The starting design is a nanobody against a glycosyl hydrolase 108 family protein from Pseudomonadota. All structures and outcomes here are computed, and none is confirmed by experiment.

Target: MTYRYSVSFIHAIHYLLPAEGGYVNNPHDTGGQTKLGISQRSYPHLNIAALTEDDATEIYYRDFWLKAGCDKLPAGISLAVFDAAVQHGIKPAVQQLQQALAVLDDGVIGPDTLNAVEAFAPQYLFIRLLNRRALTYARIIAVNPTQKAFLSGWFNRLDKLTSAVLEVL

Starting nanobody: QVQLAESGGGLVQPGGSLRLSCSASGGYSIIYIMGWYRQAPGKQRELVASIESSASGNTNYADSVKGRFTISRDNVEKRVYLEMNNLKPEDTAVYYCNALRYNTEYWGQGTQVTVSS

Here is the predicted structure of the unmutated complex.
Amino acid sequence: MTYRYSVSFIHAIHYLLPAEGGYVNNPHDTGGQTKLGISQRSYPHLNIAALTEDDATEIYYRDFWLKAGCDKLPAGISLAVFDAAVQHGIKPAVQQLQQALAVLDDGVIGPDTLNAVEAFAPQYLFIRLLNRRALTYARIIAVNPTQKAFLSGWFNRLDKLTSAVLEVL
Amino acid sequence: QVQLAESGGGLVQPGGSLRLSCSASGGYSIIYIMGWYRQAPGKQRELVASIESSASGNTNYADSVKGRFTISRDNVEKRVYLEMNNLKPEDTAVYYCNALRYNTEYWGQGTQVTVSS
């Protein structure tokens, strides 16, 4: 057993792995195989078909949880930011948090961001984070409504995220 | 500002294959969805295929191309591809690349695909 993974991260990864789905290998996809949300193109040195849940867990820990600063955030808020980092990227996820906090949204978790998180009511901060995610979805589709097919899946993900976050807030 | 450049169009016989490529340059802002659209003479531009920028890379296809066309991307090179197999005369159109951001979108100039005997 490794104590490297916090209780918050273990809870988050158990939510995330089902949300990212299983194995997908489209023979016409030049990007290659995808398993547990990990693509061959993003990780060209990996055998994606042989990727275990433990392998995926370490990738998400190293490349998303730590890089988004989730290890410095309270339970629940860390999961919300982690999920946003996986879906939208590290910098946008941190910026969504900073916008929810009404602090400078430079995309870097620094002392001002951490102090603001500590001063914020966690349930209210989570609601503001959900609003930032939903607003992002709405603005994307408002620019080009022909992409509306993604909306249902995006909001299904938010429903599952909300359930998972409320377990630990 | 993002600039998009398409390539790979051309003339092909029915049943043939083509691979379209679109490269994105400029700007550091996040692109959320990239896609291929097409417009035949006298018809409205229609969505062909699109792909999310998320790690899973979820895709969406028009019913008319499912099983024949595959969209994929290369995040390192900021490219999106459309692999077109078993082409039919009905696939003849100008194909446009699209990049969709938070508050705006960008279009390429288009590349002609002609499927003819």

Numbering runs sequentially along each chain, without an antibody numbering scheme. The nanobody's CDR3 lies along the target helix bearing T136, R139 and I140. CDR1 reaches target H88 and P92, and joins CDR2 against target F150 and W154. Framework Y37 hydrogen-bonds to target N144, T146 and Q147. Every mutation is made in the binder, starting from the best version so far, the working design.

## Candidate 1: I33H+Y102W

Problem: I33 in CDR1 rests against target Q147, F150 and W154. Y102 in CDR3 contacts target T136 and hydrogen-bonds to R139. Does I33H+Y102W make a better or worse predicted binder?

Solution: A far worse one, with no reliable placement on the target. A polar histidine may suit the aromatic patch poorly, or tryptophan may be too bulky; the pair cannot tell us which.

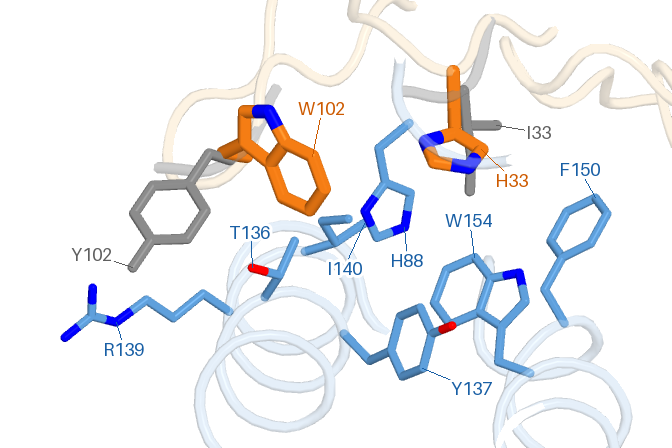
I33H+Y102W laid onto the earlier pose near target R139, F150 and W154, with old side chains gray, new ones orange and target residues blue. Dashes in these pictures mark polar contacts in a single prediction; the text counts only contacts that most of the models share.

## Candidate 2: S53M

Problem: S53 in CDR2 has no lasting contact with the target. Is S53M harmful or helpful to predicted binding?

Solution: Neither, apparently. Methionine finds no steady partner either, so the working design stays.

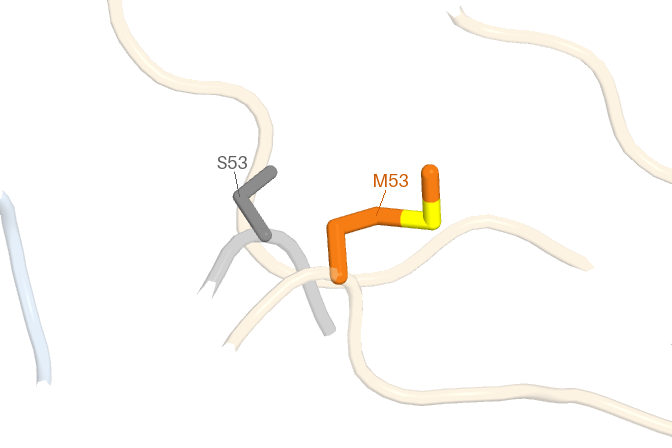
S53M, with no target residue close enough to draw.

## Candidate 3: I30L

Problem: I30 in CDR1 leans on target P92. Should I30L be prioritized?

Solution: There is no particular reason to; predicted binding is about the same. Leucine keeps the P92 contact, which seems to accept either hydrophobic shape. I30 stays.

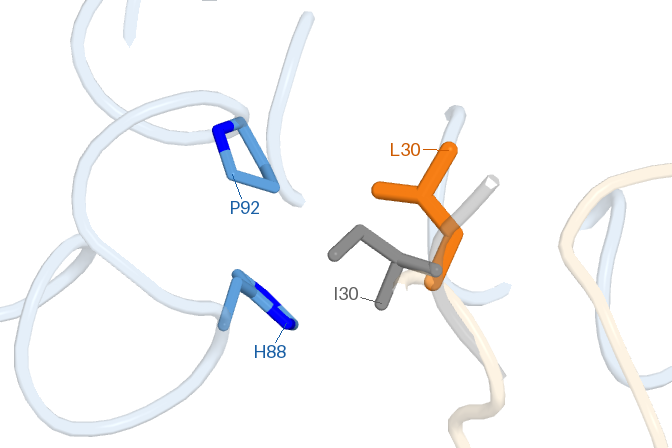
I30L beside target H88 and P92.

## Candidate 4: S50F+N98T

Problem: S50 in CDR2 hydrogen-bonds to target Q147 and touches F150, while N98 in CDR3 grazes target N144. How should S50F+N98T rank against the working design?

Solution: Far below it in predicted binding, with no dependable pose. Phenylalanine cannot make serine's hydrogen bond and may crowd the site, though N98T could contribute.

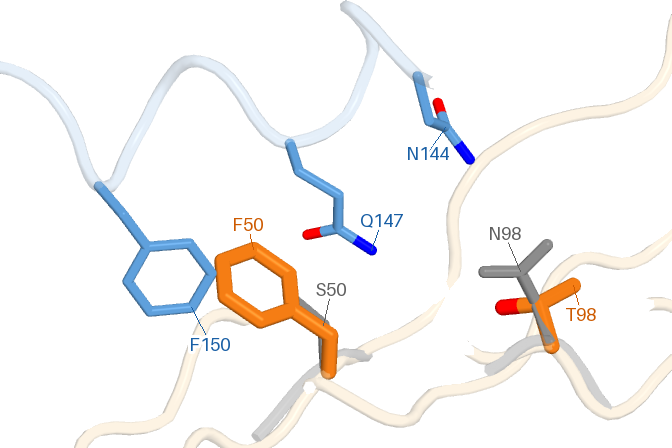
S50F+N98T laid onto the earlier pose near target N144, Q147 and F150.

## Candidate 5: S54G+A55M

Problem: In CDR2, S54 sits against target Q87, and A55 just reaches target G37 and V86. Does S54G+A55M make a better or worse predicted binder?

Solution: A better one, and it becomes the working design. M55 nestles against target I38, F64 and V86, with a backbone-to-backbone hydrogen bond to V86. G54 makes little contact, and binder D74 loses its salt bridge to target R41. Filling a hydrophobic pocket plausibly outweighs that loss, although glycine may also help the loop bend.

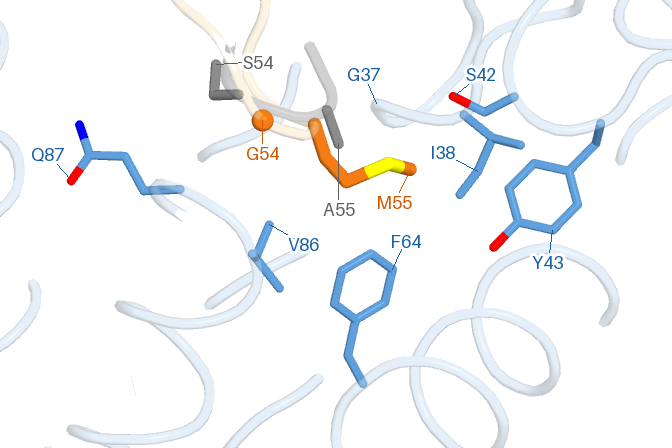
S54G+A55M near target I38, F64, V86 and Q87.

## Candidate 6: I33Y+G54N

Problem: I33 contacts target Q147, F150 and W154, while G54 skims target V86 and Q87. Is I33Y+G54N harmful or helpful to predicted binding?

Solution: Very harmful, apparently, and no credible pose emerges. Both replacements of I33 accompany steep drops, hinting that rings fit badly there, but neither is tested alone.

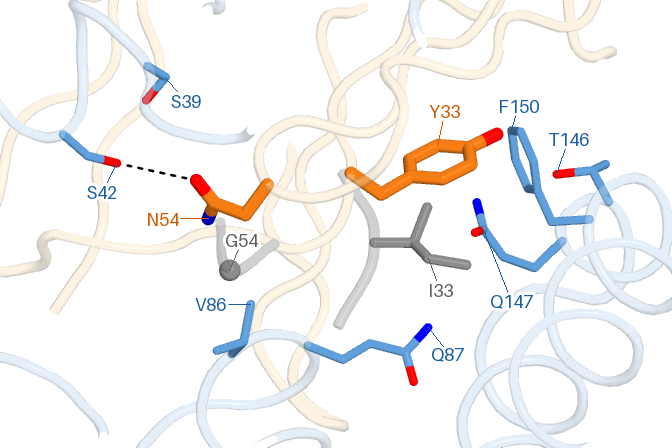
I33Y+G54N near target V86, Q87, Q147 and F150.

## Candidate 7: R101G

Problem: R101 in CDR3 only brushes target I140. Should R101G be prioritized?

Solution: Yes; predicted binding rises, and the working design adopts it. Glycine makes the same faint contact, so contacts do not explain the gain. Added loop flexibility or removal of a positive charge near target R139 might.

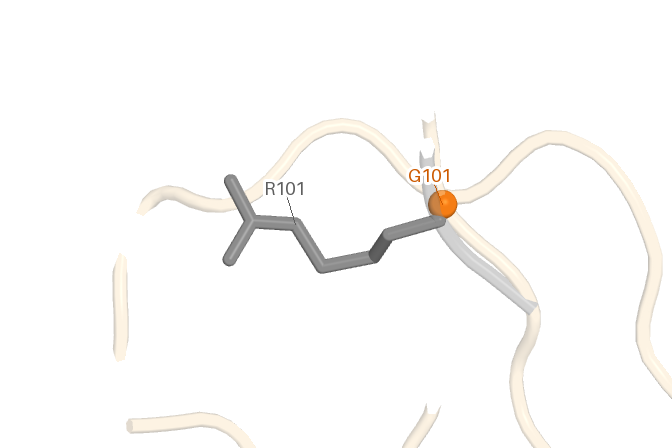
R101G, with no target residue close enough to draw.

## Candidate 8: L100S+G101A

Problem: In CDR3, L100 lies among target I140, V143, N144 and Q147, and G101 grazes I140. How should L100S+G101A rank?

Solution: Below the working design in predicted binding. Serine hardly reaches leucine's partners, while alanine touches as little as glycine. Lost hydrophobic packing is the likely cost, though alanine could also restrict the loop.

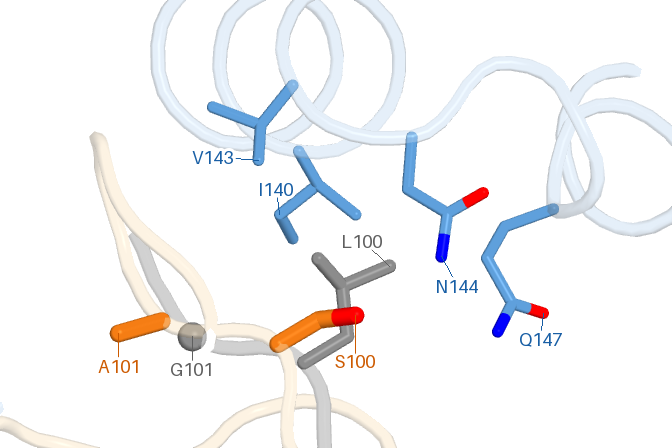
L100S+G101A near target I140, V143, N144 and Q147.

## Candidate 9: S50N+E52W

Problem: S50 hydrogen-bonds to target Q147, E52 in CDR2 hydrogen-bonds to target W154, and both touch F150. Does S50N+E52W make a better or worse predicted binder?

Solution: A far worse one. N50 keeps the Q147 bond, and W52 reaches target Q87, H88, Y137, I140 and W154. However, the W154 hydrogen bond disappears, and binder positions 33, 50 and 52 all leave target F150. The large ring may gain its contacts by displacing the binder.

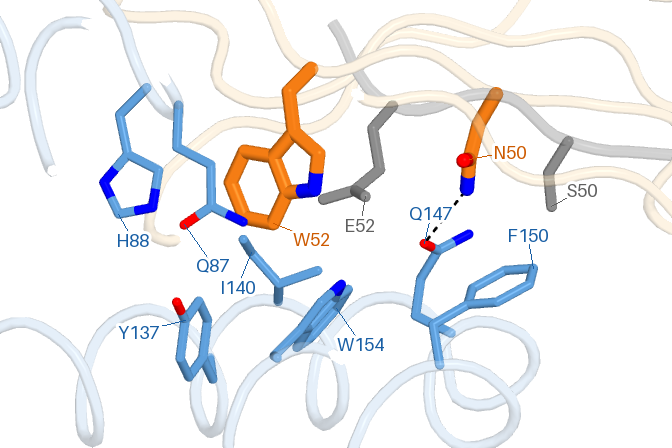
S50N+E52W near target H88, Q147, F150 and W154.

## Candidate 10: L100I

Problem: L100 fits against target I140, V143, N144 and Q147. Is L100I harmful or helpful to predicted binding?

Solution: Neither, apparently. Isoleucine keeps the same partners, suggesting that hydrophobic bulk matters more than branching. L100 stays.

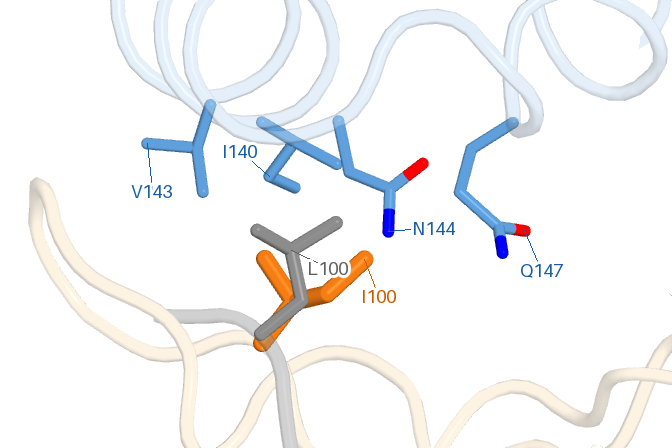
L100I among target I140, V143, N144 and Q147.

## Candidate 11: S53L+Y102E

Problem: S53 has no steady partner, and Y102 lies against target T136 and R139. Should S53L+Y102E be prioritized?

Solution: Yes; predicted binding rises, and both mutations join the working design. E102 keeps tyrosine's neighbors while forming a salt bridge with target R139 and a hydrogen bond to T136. L53 still makes no lasting contact, so charge pairing is the likelier cause, although Y102E is not tested alone.

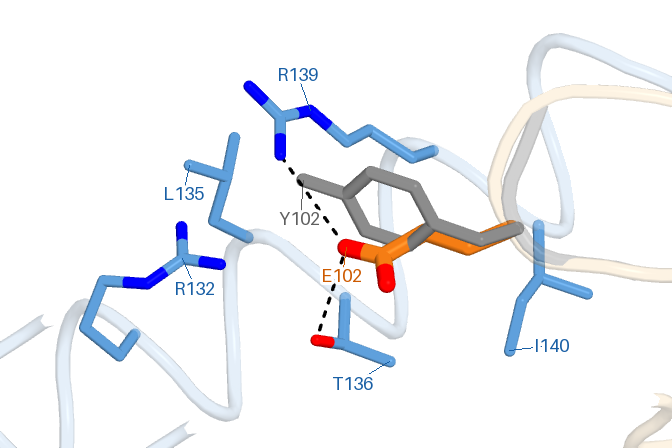
Y102E near target T136, R139 and I140.

## Candidate 12: E52L

Problem: E52 touches target F150 and hydrogen-bonds to W154. How should E52L rank?

Solution: Far below the working design in predicted binding, without a trustworthy pose. This single mutation shows that E52 matters. Leucine, like tryptophan earlier, cannot accept a hydrogen bond from target W154, which may explain both drops.

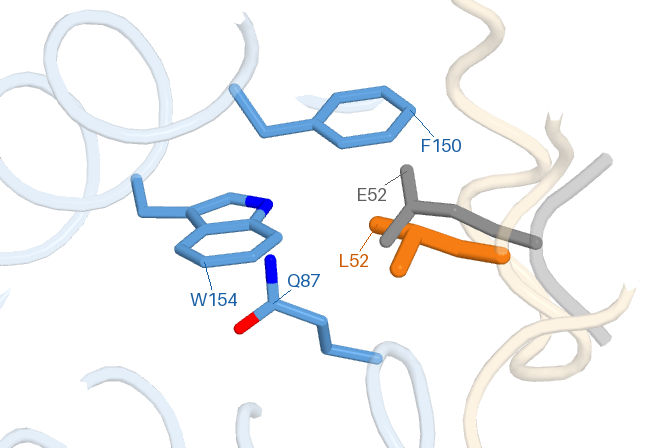
E52L near target Q87, F150 and W154.

## Candidate 13: Y32S+M55K

Problem: Y32 in CDR1 spans target H88, T136 and I140, while M55 contacts target I38, Y60, F64 and V86. Does Y32S+M55K make a better or worse predicted binder?

Solution: A far worse one. S32 only skims target I140. K55 retains F64 and V86 but loses the other partners and the backbone hydrogen bond. Removing an aromatic ring and putting charge in a hydrophobic pocket could each be costly.

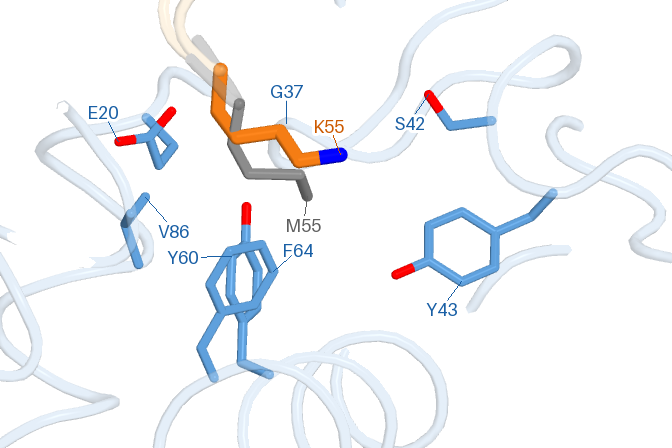
M55K near target Y60, F64 and V86.

## Candidate 14: S56D+L100E

Problem: S56 in CDR2 grazes target E20, and L100 contacts target I140, V143, N144 and Q147. Is S56D+L100E harmful or helpful to predicted binding?

Solution: Very harmful, apparently; the binder finds no convincing position. Aspartate may repel target E20, and glutamate brings charge to a partly hydrophobic patch. Either could be responsible.

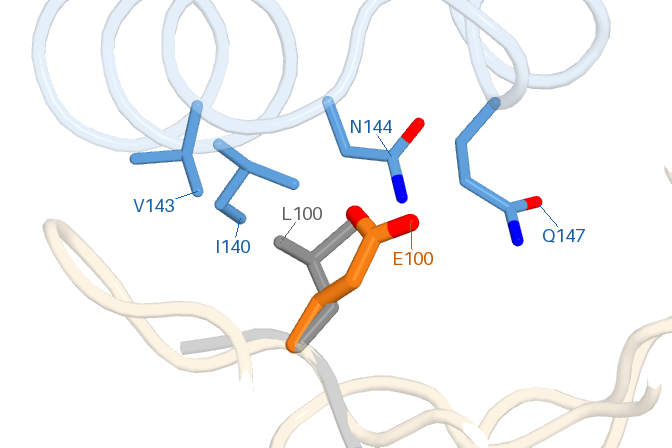
L100E laid onto the earlier pose near target I140, V143, N144 and Q147.

## Candidate 15: G54T+L100N

Problem: G54 lightly touches target V86 and Q87, while L100 covers target I140, V143, N144 and Q147. Should G54T+L100N be prioritized?

Solution: No; predicted binding falls. T54 meets target Q87, and N100 hydrogen-bonds to target Q147 but gives up leucine's other partners. Binder Y37 and S50 lose their own Q147 bonds, and M55 loses its backbone bond to target V86. The new hydrogen bond seems a poor trade, though either mutation may cause the losses.

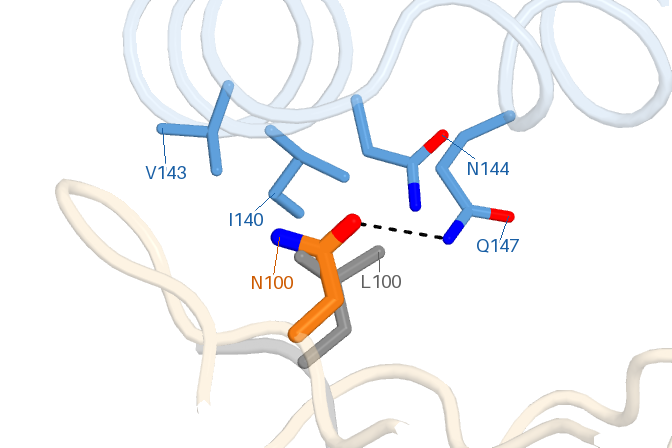
L100N near target I140, V143, N144 and Q147.

## Candidate 16: N58V

Problem: N58 in CDR2 now only brushes target F150. How should N58V rank?

Solution: About level with the working design in predicted binding. Valine sits more firmly on F150, but binder L47 loses target T146, and such shifts may cancel out. N58 stays.

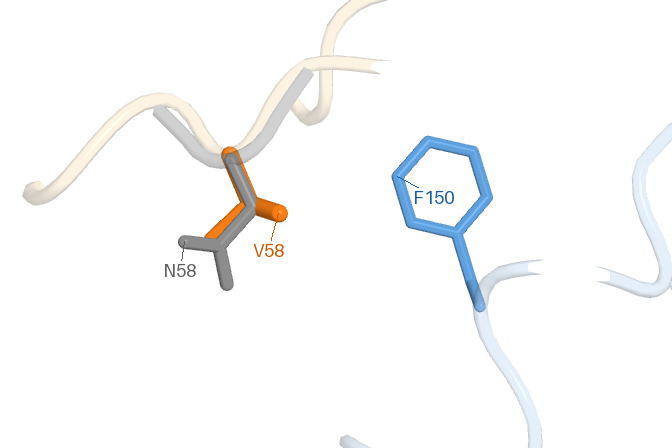
N58V beside target F150.

## Candidate 17: T104G

Problem: T104 in CDR3 just reaches target V143. Does T104G make a better or worse predicted binder?

Solution: A worse one, so T104 stays. Glycine still skims V143, but binder E102 loses its contact and hydrogen bond with target T136. Threonine may help hold the loop in shape.

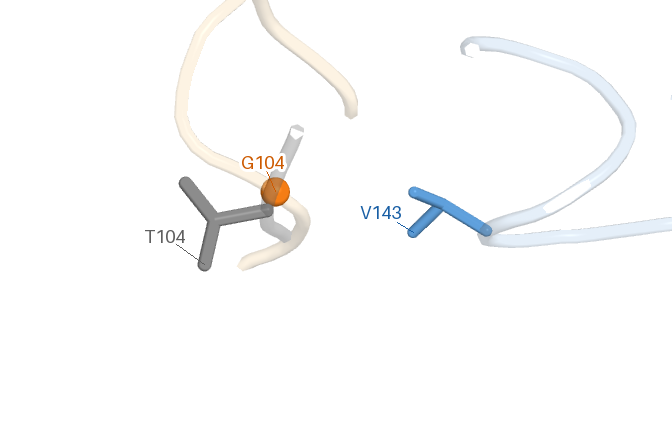
T104G beside target V143.

## What this target wants

The best design is candidate 11, carrying S53L+S54G+A55M+R101G+Y102E. Its interface is confidently modelled, and its predicted binding is far better than the start's.

Final nanobody: QVQLAESGGGLVQPGGSLRLSCSASGGYSIIYIMGWYRQAPGKQRELVASIELGMSGNTNYADSVKGRFTISRDNVEKRVYLEMNNLKPEDTAVYYCNALGENTEYWGQGTQVTVSS

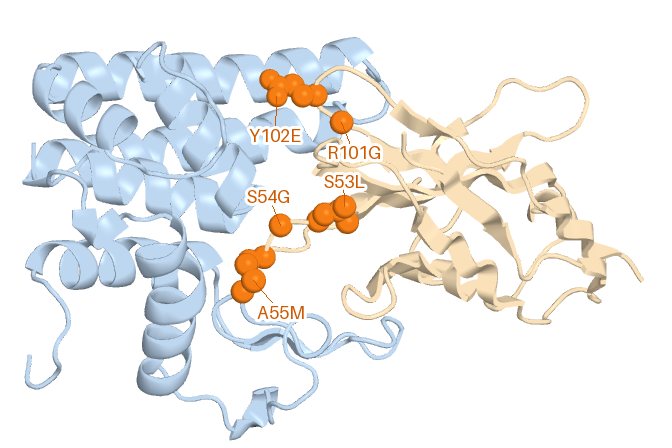
The final complex, with the target pale blue, the binder pale orange and side chains that differ from the start as orange spheres.

The predictions favor hydrophobic side chains at three binder sites: methionine at 55 against target I38, Y60, F64 and V86; leucine or isoleucine at 100 against target I140 and V143; and isoleucine at 33 against target F150 and W154. Y32 adds an aromatic contact with target H88, T136 and I140.

Around these, they favor matched polar groups: binder E52 for target W154, E102 for target R139 and T136, and S50 and Y37 for target Q147. In CDR3, glycine is favored at 101 and threonine at 104. Positions 30, 53 and 58 tolerate the substitutions tried.

The predictions argue against hydrophobic replacements for E52 and glycine at 104. Less certainly, since these mutations come in pairs, they disfavor rings at 33 or 50, shrinking Y32, charge at 55, and polar or charged residues at 100.